Target, small nuclear ribonucleoprotein Sm D2 from Lotharella: MDDNNSKFGSGPFILLKKSLTASAKIYVLTNDHHKFTGYLRSFDKHCNLIIENVTEIWHEKKKNNKKIITKEKYSPIIFLRGDTIIIVSKFHAN

Starting nanobody (VHH), numbered sequentially along the chain: QVQLQESGGGLVQPGGSLRLSCAASGSTSSIDINGWYRQAPGKQRELVAAINKDGSTIYADSVKGRFTISRDNAKNTVYLQMNSLKPEDTAVYYCTATVQSINKRYWGQGTQVTVSS

Predicted complex (target, then binder):
């Protein structure tokens, strides 16, 4: 880390800093296997995130375990705790 | 429904302090996130601070170490303590409350903060 960069501008947080500056859409996978996409508005050293205009996607099994259902929820803002996050990446529409 | 009312704004000299309050009424037990945003003339509205239902807080880089968000659940009031104020903190400050179960974010009317000699 050089003396001209913040802690968030180097090392493991560089993606978050770039995404914040660019107002870019990010993808987050949490340990309950929920997937979030939205616009990053703030983060801290614990990787807590504030994300806006969020689409949340997850899968549930029905009773009898015969069918997996995809669920989708929109939230105008979400606070994600850093200790729940498995992956953060740049959003790529597929 | 949730109604929010900000108070505590005003004119203050650089280096001074103000404490903003955001009183909530209505279905306040359903609130998941409280936040403060600000908007300076000609600029986009920006997040200043947020507090989650579990008490976790997050701040914009520009205010870390100077501003503190807190919540008094007994009074249904959220505070923003602003210390070491700078002219660039001049803006209209808005409080927000988000109820995730109904996908709704509520906004107050805003309170002006002016930091000037």
């Amino acid at each position: 880390m050089d003396d001209n960069n913040s802690k968030f501008g180097s090392g493991p947080f560089i993606l978050l800093k770039k995404s914040l500056t660019a107002s870019a859409k990010i993808y987050v996978l949490t340990n309950d296997h929920h997937k979030f996409t939205g616009y990053l508005r703030s983060f801290d050293k614990h990787c807590n995130l504030i994300i806006e205009n969020v689409t949340e996607i997850w899968h549930e099994k029905k009773k009898n375990n015969k069918k997996i259902i995809t669920k989708e929820k929109y939230s105008p803002i979400i606070f994600l705790r850093g200790d729940t996050i498995i992956i953060v990446s740049k959003f790529h529409a597929n | 429904q949730v109604q929010l009312q900000e108070s505590g704004g005003g004119l203050v000299q650089p280096g001074g302090s103000l404490r903003l309050s955001c009183a909530a009424s209505g279905s306040t037990s359903s609130i998941d996130i409280n936040g403060w945003y600000r908007q300076a003339p000609g600029k986009q509205r920006e997040l200043v601070a947020a507090i989650n239902k579990d008490g976790s807080t997050i701040y914009a880089d520009s205010v870390k170490g100077r501003f503190t968000i807190s919540r008094d659940n007994a009074k249904n009031t959220v505070y923003l303590q602003m210390n070491s104020l700078k002219p660039e903190d001049t803006a209209v400050y808005y409080c927000t409350a988000t109820v995730q179960s109904i996908n709704k974010r509520y906004w107050g009317q805003g309170t002006q903060v002016t930091v000037s000699s």

All structures and binding outcomes here are computed predictions, not measurements.

## Design 1: Ile33Val

The Ile33Val substitution in the binder's CDR1 sharply reduces predicted affinity. Ile33 rests against the target strand at Ile77, Ile78 and Phe79, and with the shorter valine no reliable complex emerges. The starting sequence remains the current lead.

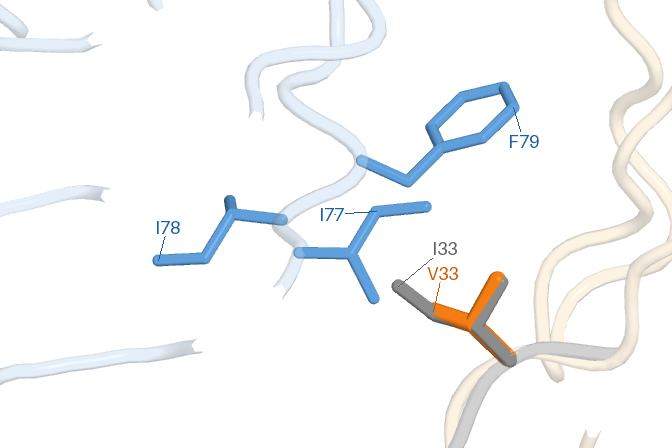
Ile33Val beside target Ile77, Ile78 and Phe79, with the old side chain gray, the new one orange and target residues blue. Dashes in these pictures mark polar contacts in a single prediction; the text counts only contacts that most of the models share.

## Design 2: Gln100Asn

With Gln100Asn in CDR3, binding is expected to increase relative to the current lead. The shorter amide keeps the hydrogen bond to the backbone of target Ile77, while a backbone hydrogen bond to target Lys73 disappears. These contacts do not explain the gain. The mutation is carried forward.

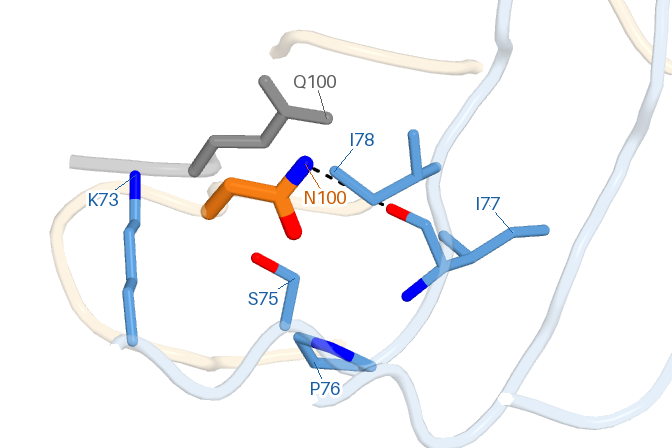
Gln100Asn with target Lys73 and Ser75 through Ile78.

## Design 3: Asn103Phe+Arg105Ser

Asn103Phe+Arg105Ser in CDR3 makes for a worse predicted binder. In the current lead, Asn103 contacts target Tyr74 and bonds to its backbone. Arg105 forms a salt bridge with target Glu52, hydrogen-bonds to the target's Pro76 backbone and touches its Ile77. The variant cannot be placed with confidence, possibly because these polar interactions are lost, but neither mutation is tested alone.

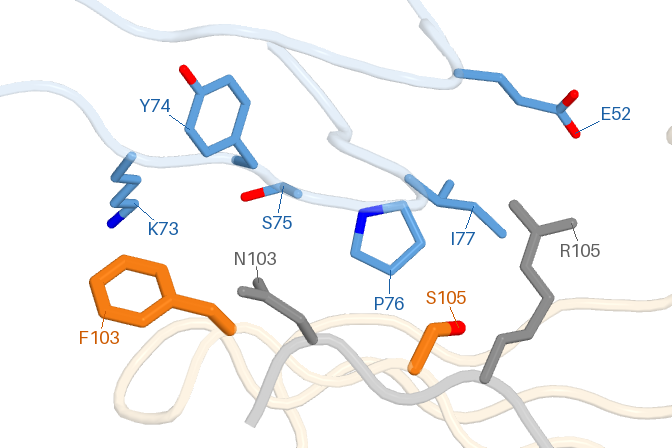
Asn103Phe+Arg105Ser with target Glu52 and Lys73 through Ile77.

## Design 4: Ile58Gly+Arg105Met

For Ile58Gly+Arg105Met, predicted affinity rises substantially, and both mutations enter the current lead. In CDR2, Ile58 lies against target Ser42, Phe43, Asn48, Leu49, Ile50 and Phe79, a surface that glycine only grazes. In CDR3, Met105 gives up arginine's salt bridge and hydrogen bond and lays its nonpolar chain on target Pro76 and Ile77.

Binder Leu47 and Ala50 shift from target Ile50 to target Ile77 and Phe79, respectively, and binder Asp54 loses its salt bridge with target Arg81. Removing bulk may let the nanobody settle differently on this hydrophobic strand, although the effects of the two mutations cannot be separated.

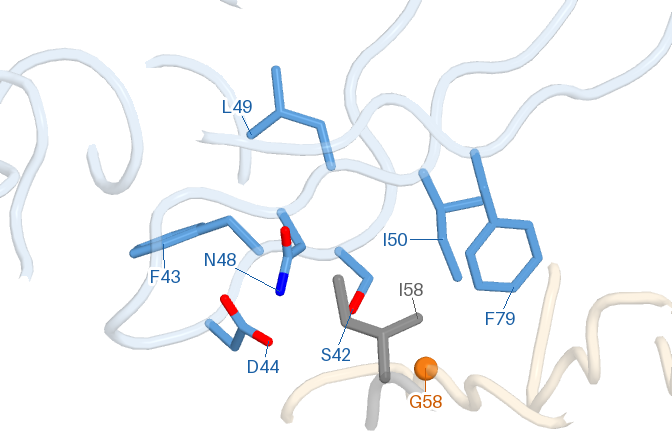
Ile58Gly with target residues including Ser42, Ile50 and Phe79.

## Design 5: Ser56Asn+Asn100Gly

The binder is altered by Ser56Asn+Asn100Gly, and its modelled grip loosens greatly. In the current lead, CDR2 Ser56 meets target Phe79, and Asn100 now only brushes target Lys73 and Ser75 through Ile77. The variant has no dependable binding geometry. Crowding at position 56 or a more flexible CDR3 could be responsible.

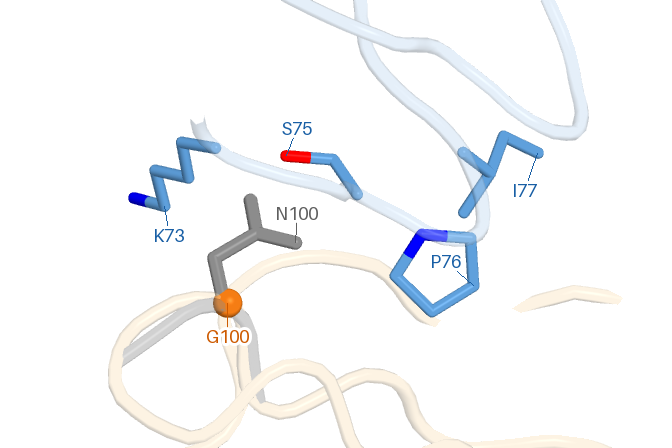
Asn100Gly laid onto the earlier design's pose, near target Lys73 and Ser75 through Ile77.

## Design 6: Tyr59Lys

The predicted outcome of Tyr59Lys in CDR2 is essentially no change in binding. Both residues make a backbone hydrogen bond to target Ser42, which probably depends little on the side chain. The current lead keeps tyrosine.

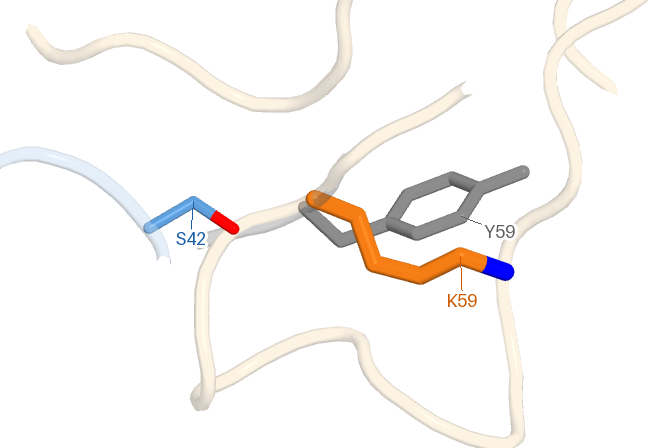
Tyr59Lys beside target Ser42.

## Design 7: Thr98Glu

The Thr98Glu substitution in CDR3 greatly reduces computed affinity. Thr98 sits against target Pro76 and Ile77, whereas the glutamate variant finds no convincing placement. A longer, charged side chain probably suits this nonpolar patch poorly.

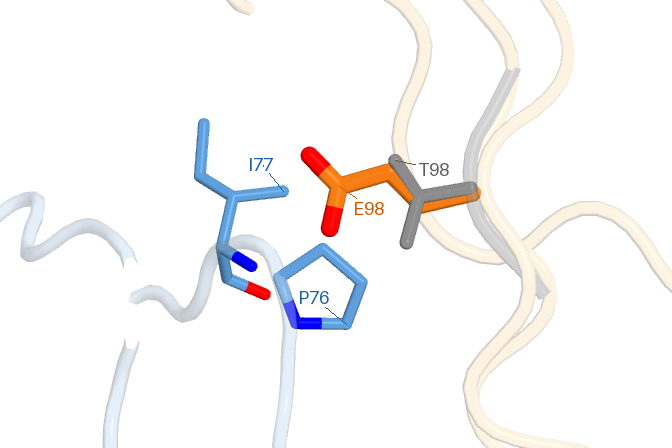
Thr98Glu laid onto the earlier design's pose, near target Pro76 and Ile77.

## Design 8: Tyr59Phe

With Tyr59Phe, binding is expected to stay about level with the current lead, which is retained. The backbone hydrogen bond to target Ser42 persists, suggesting that the tyrosine hydroxyl contributes little.

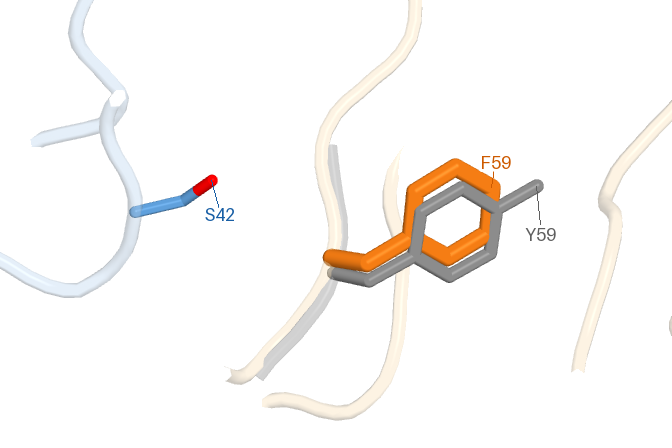
Tyr59Phe beside target Ser42.

## Design 9: Ser56Trp

Ser56Trp makes for a much worse predicted binder. Tryptophan preserves serine's contact with target Phe79 and also reaches target Asn48, so the contacts alone do not account for the loss. The large ring may be difficult to accommodate here.

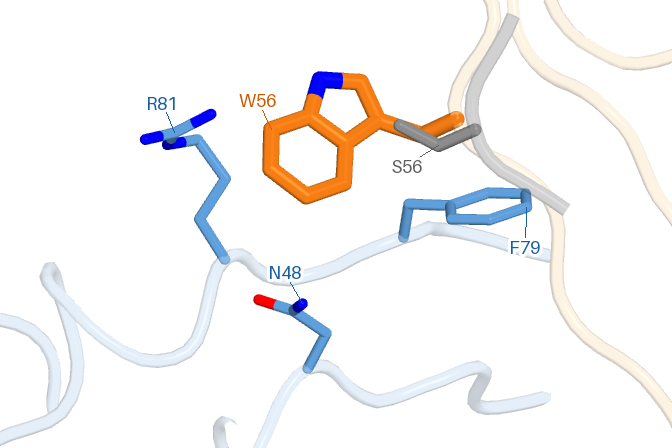
Ser56Trp with target Asn48, Phe79 and Arg81.

## Design 10: Asn52Arg

For Asn52Arg in CDR2, predicted affinity falls steeply. Binder Asn52 lies against target Phe79, and arginine leaves the complex poorly defined. Its length and charge may both be unsuitable beside that aromatic ring.

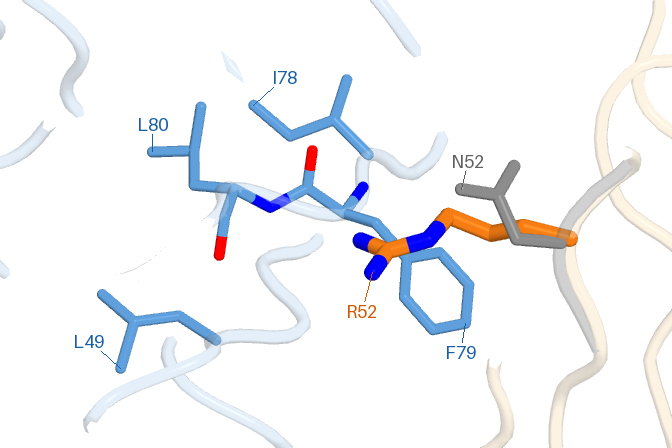
Asn52Arg laid onto the earlier design's pose, near target Leu49, Ile78, Phe79 and Leu80.

## Design 11: Gly58Asn

The binder is altered by Gly58Asn, which markedly loosens its predicted grip. Gly58 only skims target Ser42, Ile50 and Phe79, and with asparagine no trustworthy arrangement is found. The current lead's fit may leave little room for a side chain, or a polar amide may be poorly matched to this largely nonpolar surface.

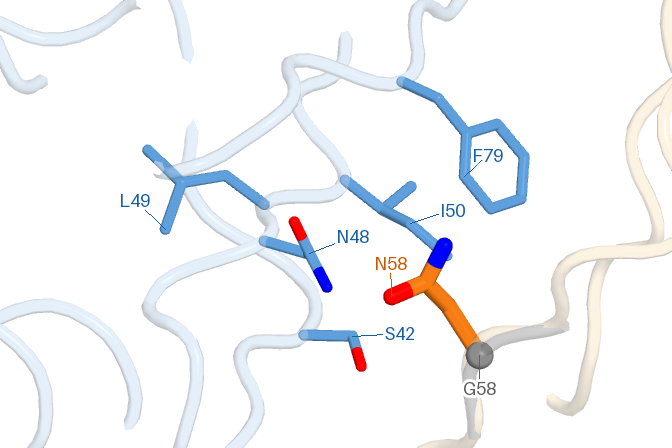
Gly58Asn laid onto the earlier design's pose, near target Ser42, Asn48 through Ile50, and Phe79.

## Design 12: Ile33Leu+Tyr59Lys

The computed outcome of Ile33Leu+Tyr59Lys is little change in binding, and neither mutation is kept. Leu33 retains target Ile77 but loses target Ile78 and Phe79, while Lys59 preserves the backbone bond to target Ser42.

Elsewhere, binder Asp54 regains its salt bridge with target Arg81, and binder Asn100 and Asn103 engage target Lys73. Binder Ala50, Lys64 and Thr98 lose contacts with target Phe79, Phe43 and Pro76, respectively. These gains and losses may roughly cancel.

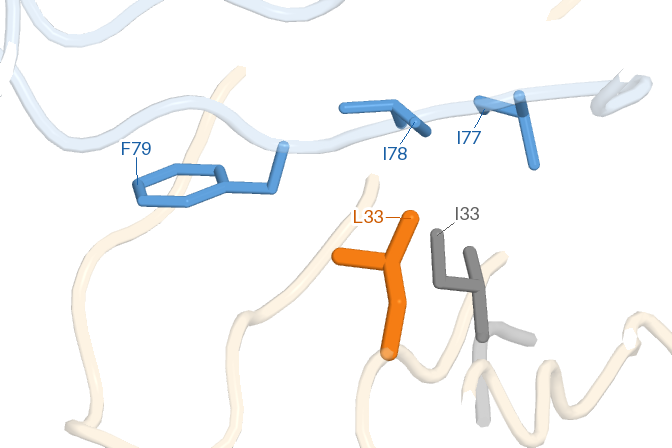
Ile33Leu with target Ile77, Ile78 and Phe79.

## Design 13: Ile33Val

The Ile33Val substitution enhances predicted affinity and joins the current lead. Valine stays against target Ile77 and Phe79 but no longer reaches target Ile78, which does not itself explain the gain. The same mutation is strongly unfavorable in design 1, so its effect depends on the mutations acquired since. The rearranged interface may better accommodate a smaller branched side chain.

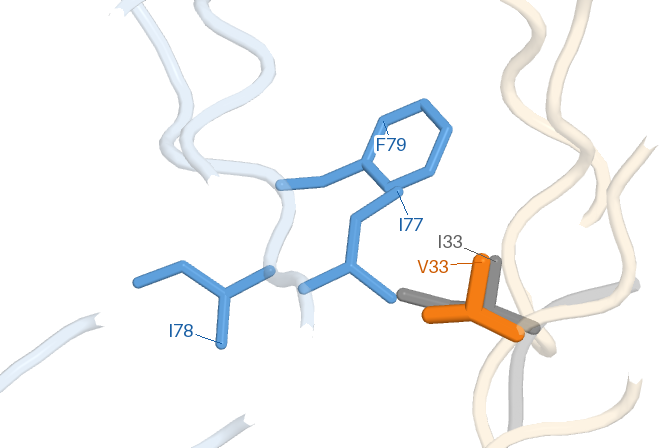
Ile33Val with target Ile77, Ile78 and Phe79.

## Design 14: Lys53Arg

With Lys53Arg in CDR2, binding is expected to stay roughly level. Neither residue makes a persistent target contact, and the positive charge is conserved. The current lead keeps lysine.

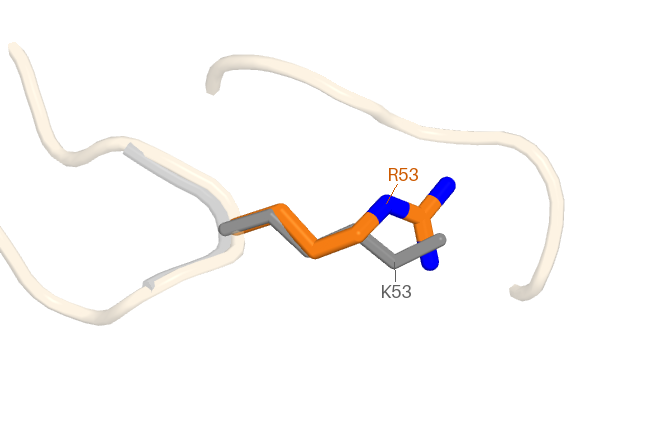
Lys53Arg, with no target residue close enough to be drawn.

## Design 15: Asn103Ser

Asn103Ser makes for an essentially unchanged binder in the predictions and is not adopted. Serine keeps asparagine's contact with target Tyr74 and adds a hydrogen bond to its backbone. That bond may merely replace one to water.

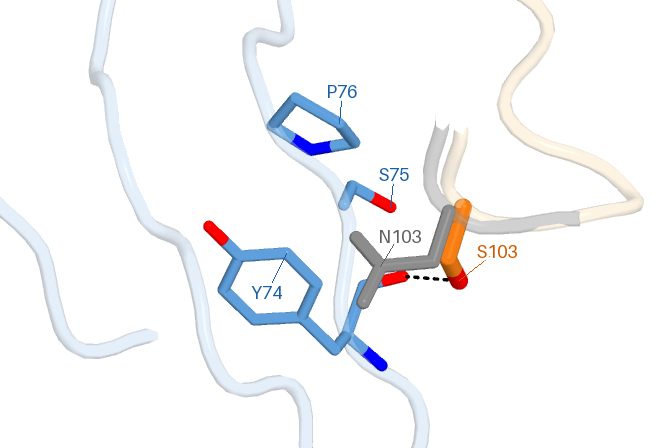
Asn103Ser with target Tyr74, Ser75 and Pro76.

## Design 16: Asn52Arg

For Asn52Arg, now in the Val33 background, predicted affinity falls far below that of the current lead. Binder Asn52 still contacts target Phe79, and the arginine variant again lacks a credible bound position, consistent with a poor fit for a long, charged residue.

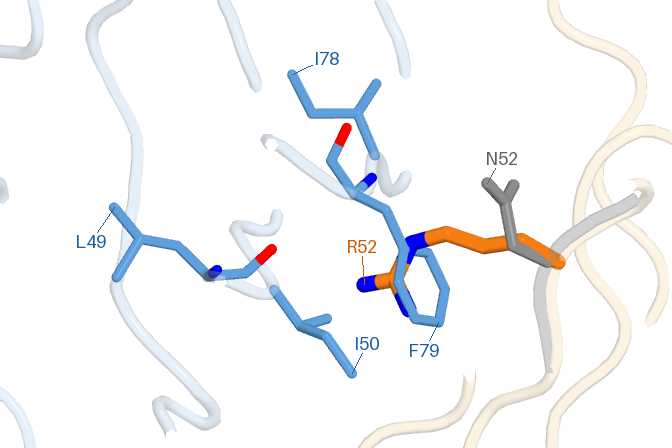
Asn52Arg laid onto the earlier design's pose, near target Leu49, Ile50, Ile78 and Phe79.

## Final design and target preferences

The best overall is design 13, which carries Ile33Val+Ile58Gly+Gln100Asn+Arg105Met. It has a confidently modelled interface and is predicted to bind far better than the starting nanobody.

Final sequence: QVQLQESGGGLVQPGGSLRLSCAASGSTSSIDVNGWYRQAPGKQRELVAAINKDGSTGYADSVKGRFTISRDNAKNTVYLQMNSLKPEDTAVYYCTATVNSINKMYWGQGTQVTVSS

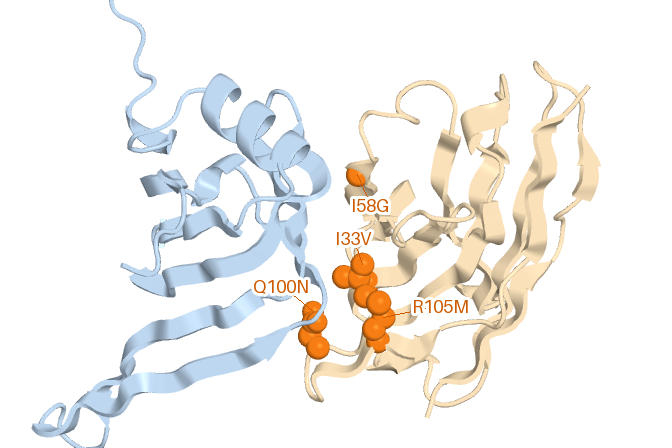
The whole final complex, with the target pale blue, the binder pale orange and side chains that differ from the start as orange spheres.

The predictions favor a binder that covers target Pro76, Ile77 and Phe79 with uncharged, mostly compact side chains. Binder Val33, Leu47, Thr98 and Met105 gather around target Ile77, while binder Val33, Ala50, Asn52 and Ser56 meet target Phe79. Hydrogen bonds link binder Tyr37, Tyr59 and Lys64 to target Glu52, Ser42 and Phe43, respectively, and binder Asn100 and Asn103 rest on target Ser75 and Tyr74.

On the binder, glycine at 58 and methionine at 105 are favored as a pair, asparagine is preferred to glutamine at 100, and valine at 33 helps in that background but not in the starting one. Position 59 tolerates lysine or phenylalanine, 53 arginine and 103 serine, without clear gain. The predictions argue against arginine at 52, tryptophan at 56, asparagine at 58 and glutamate at 98, suggesting that added bulk or charge next to the target's hydrophobic strand is best avoided.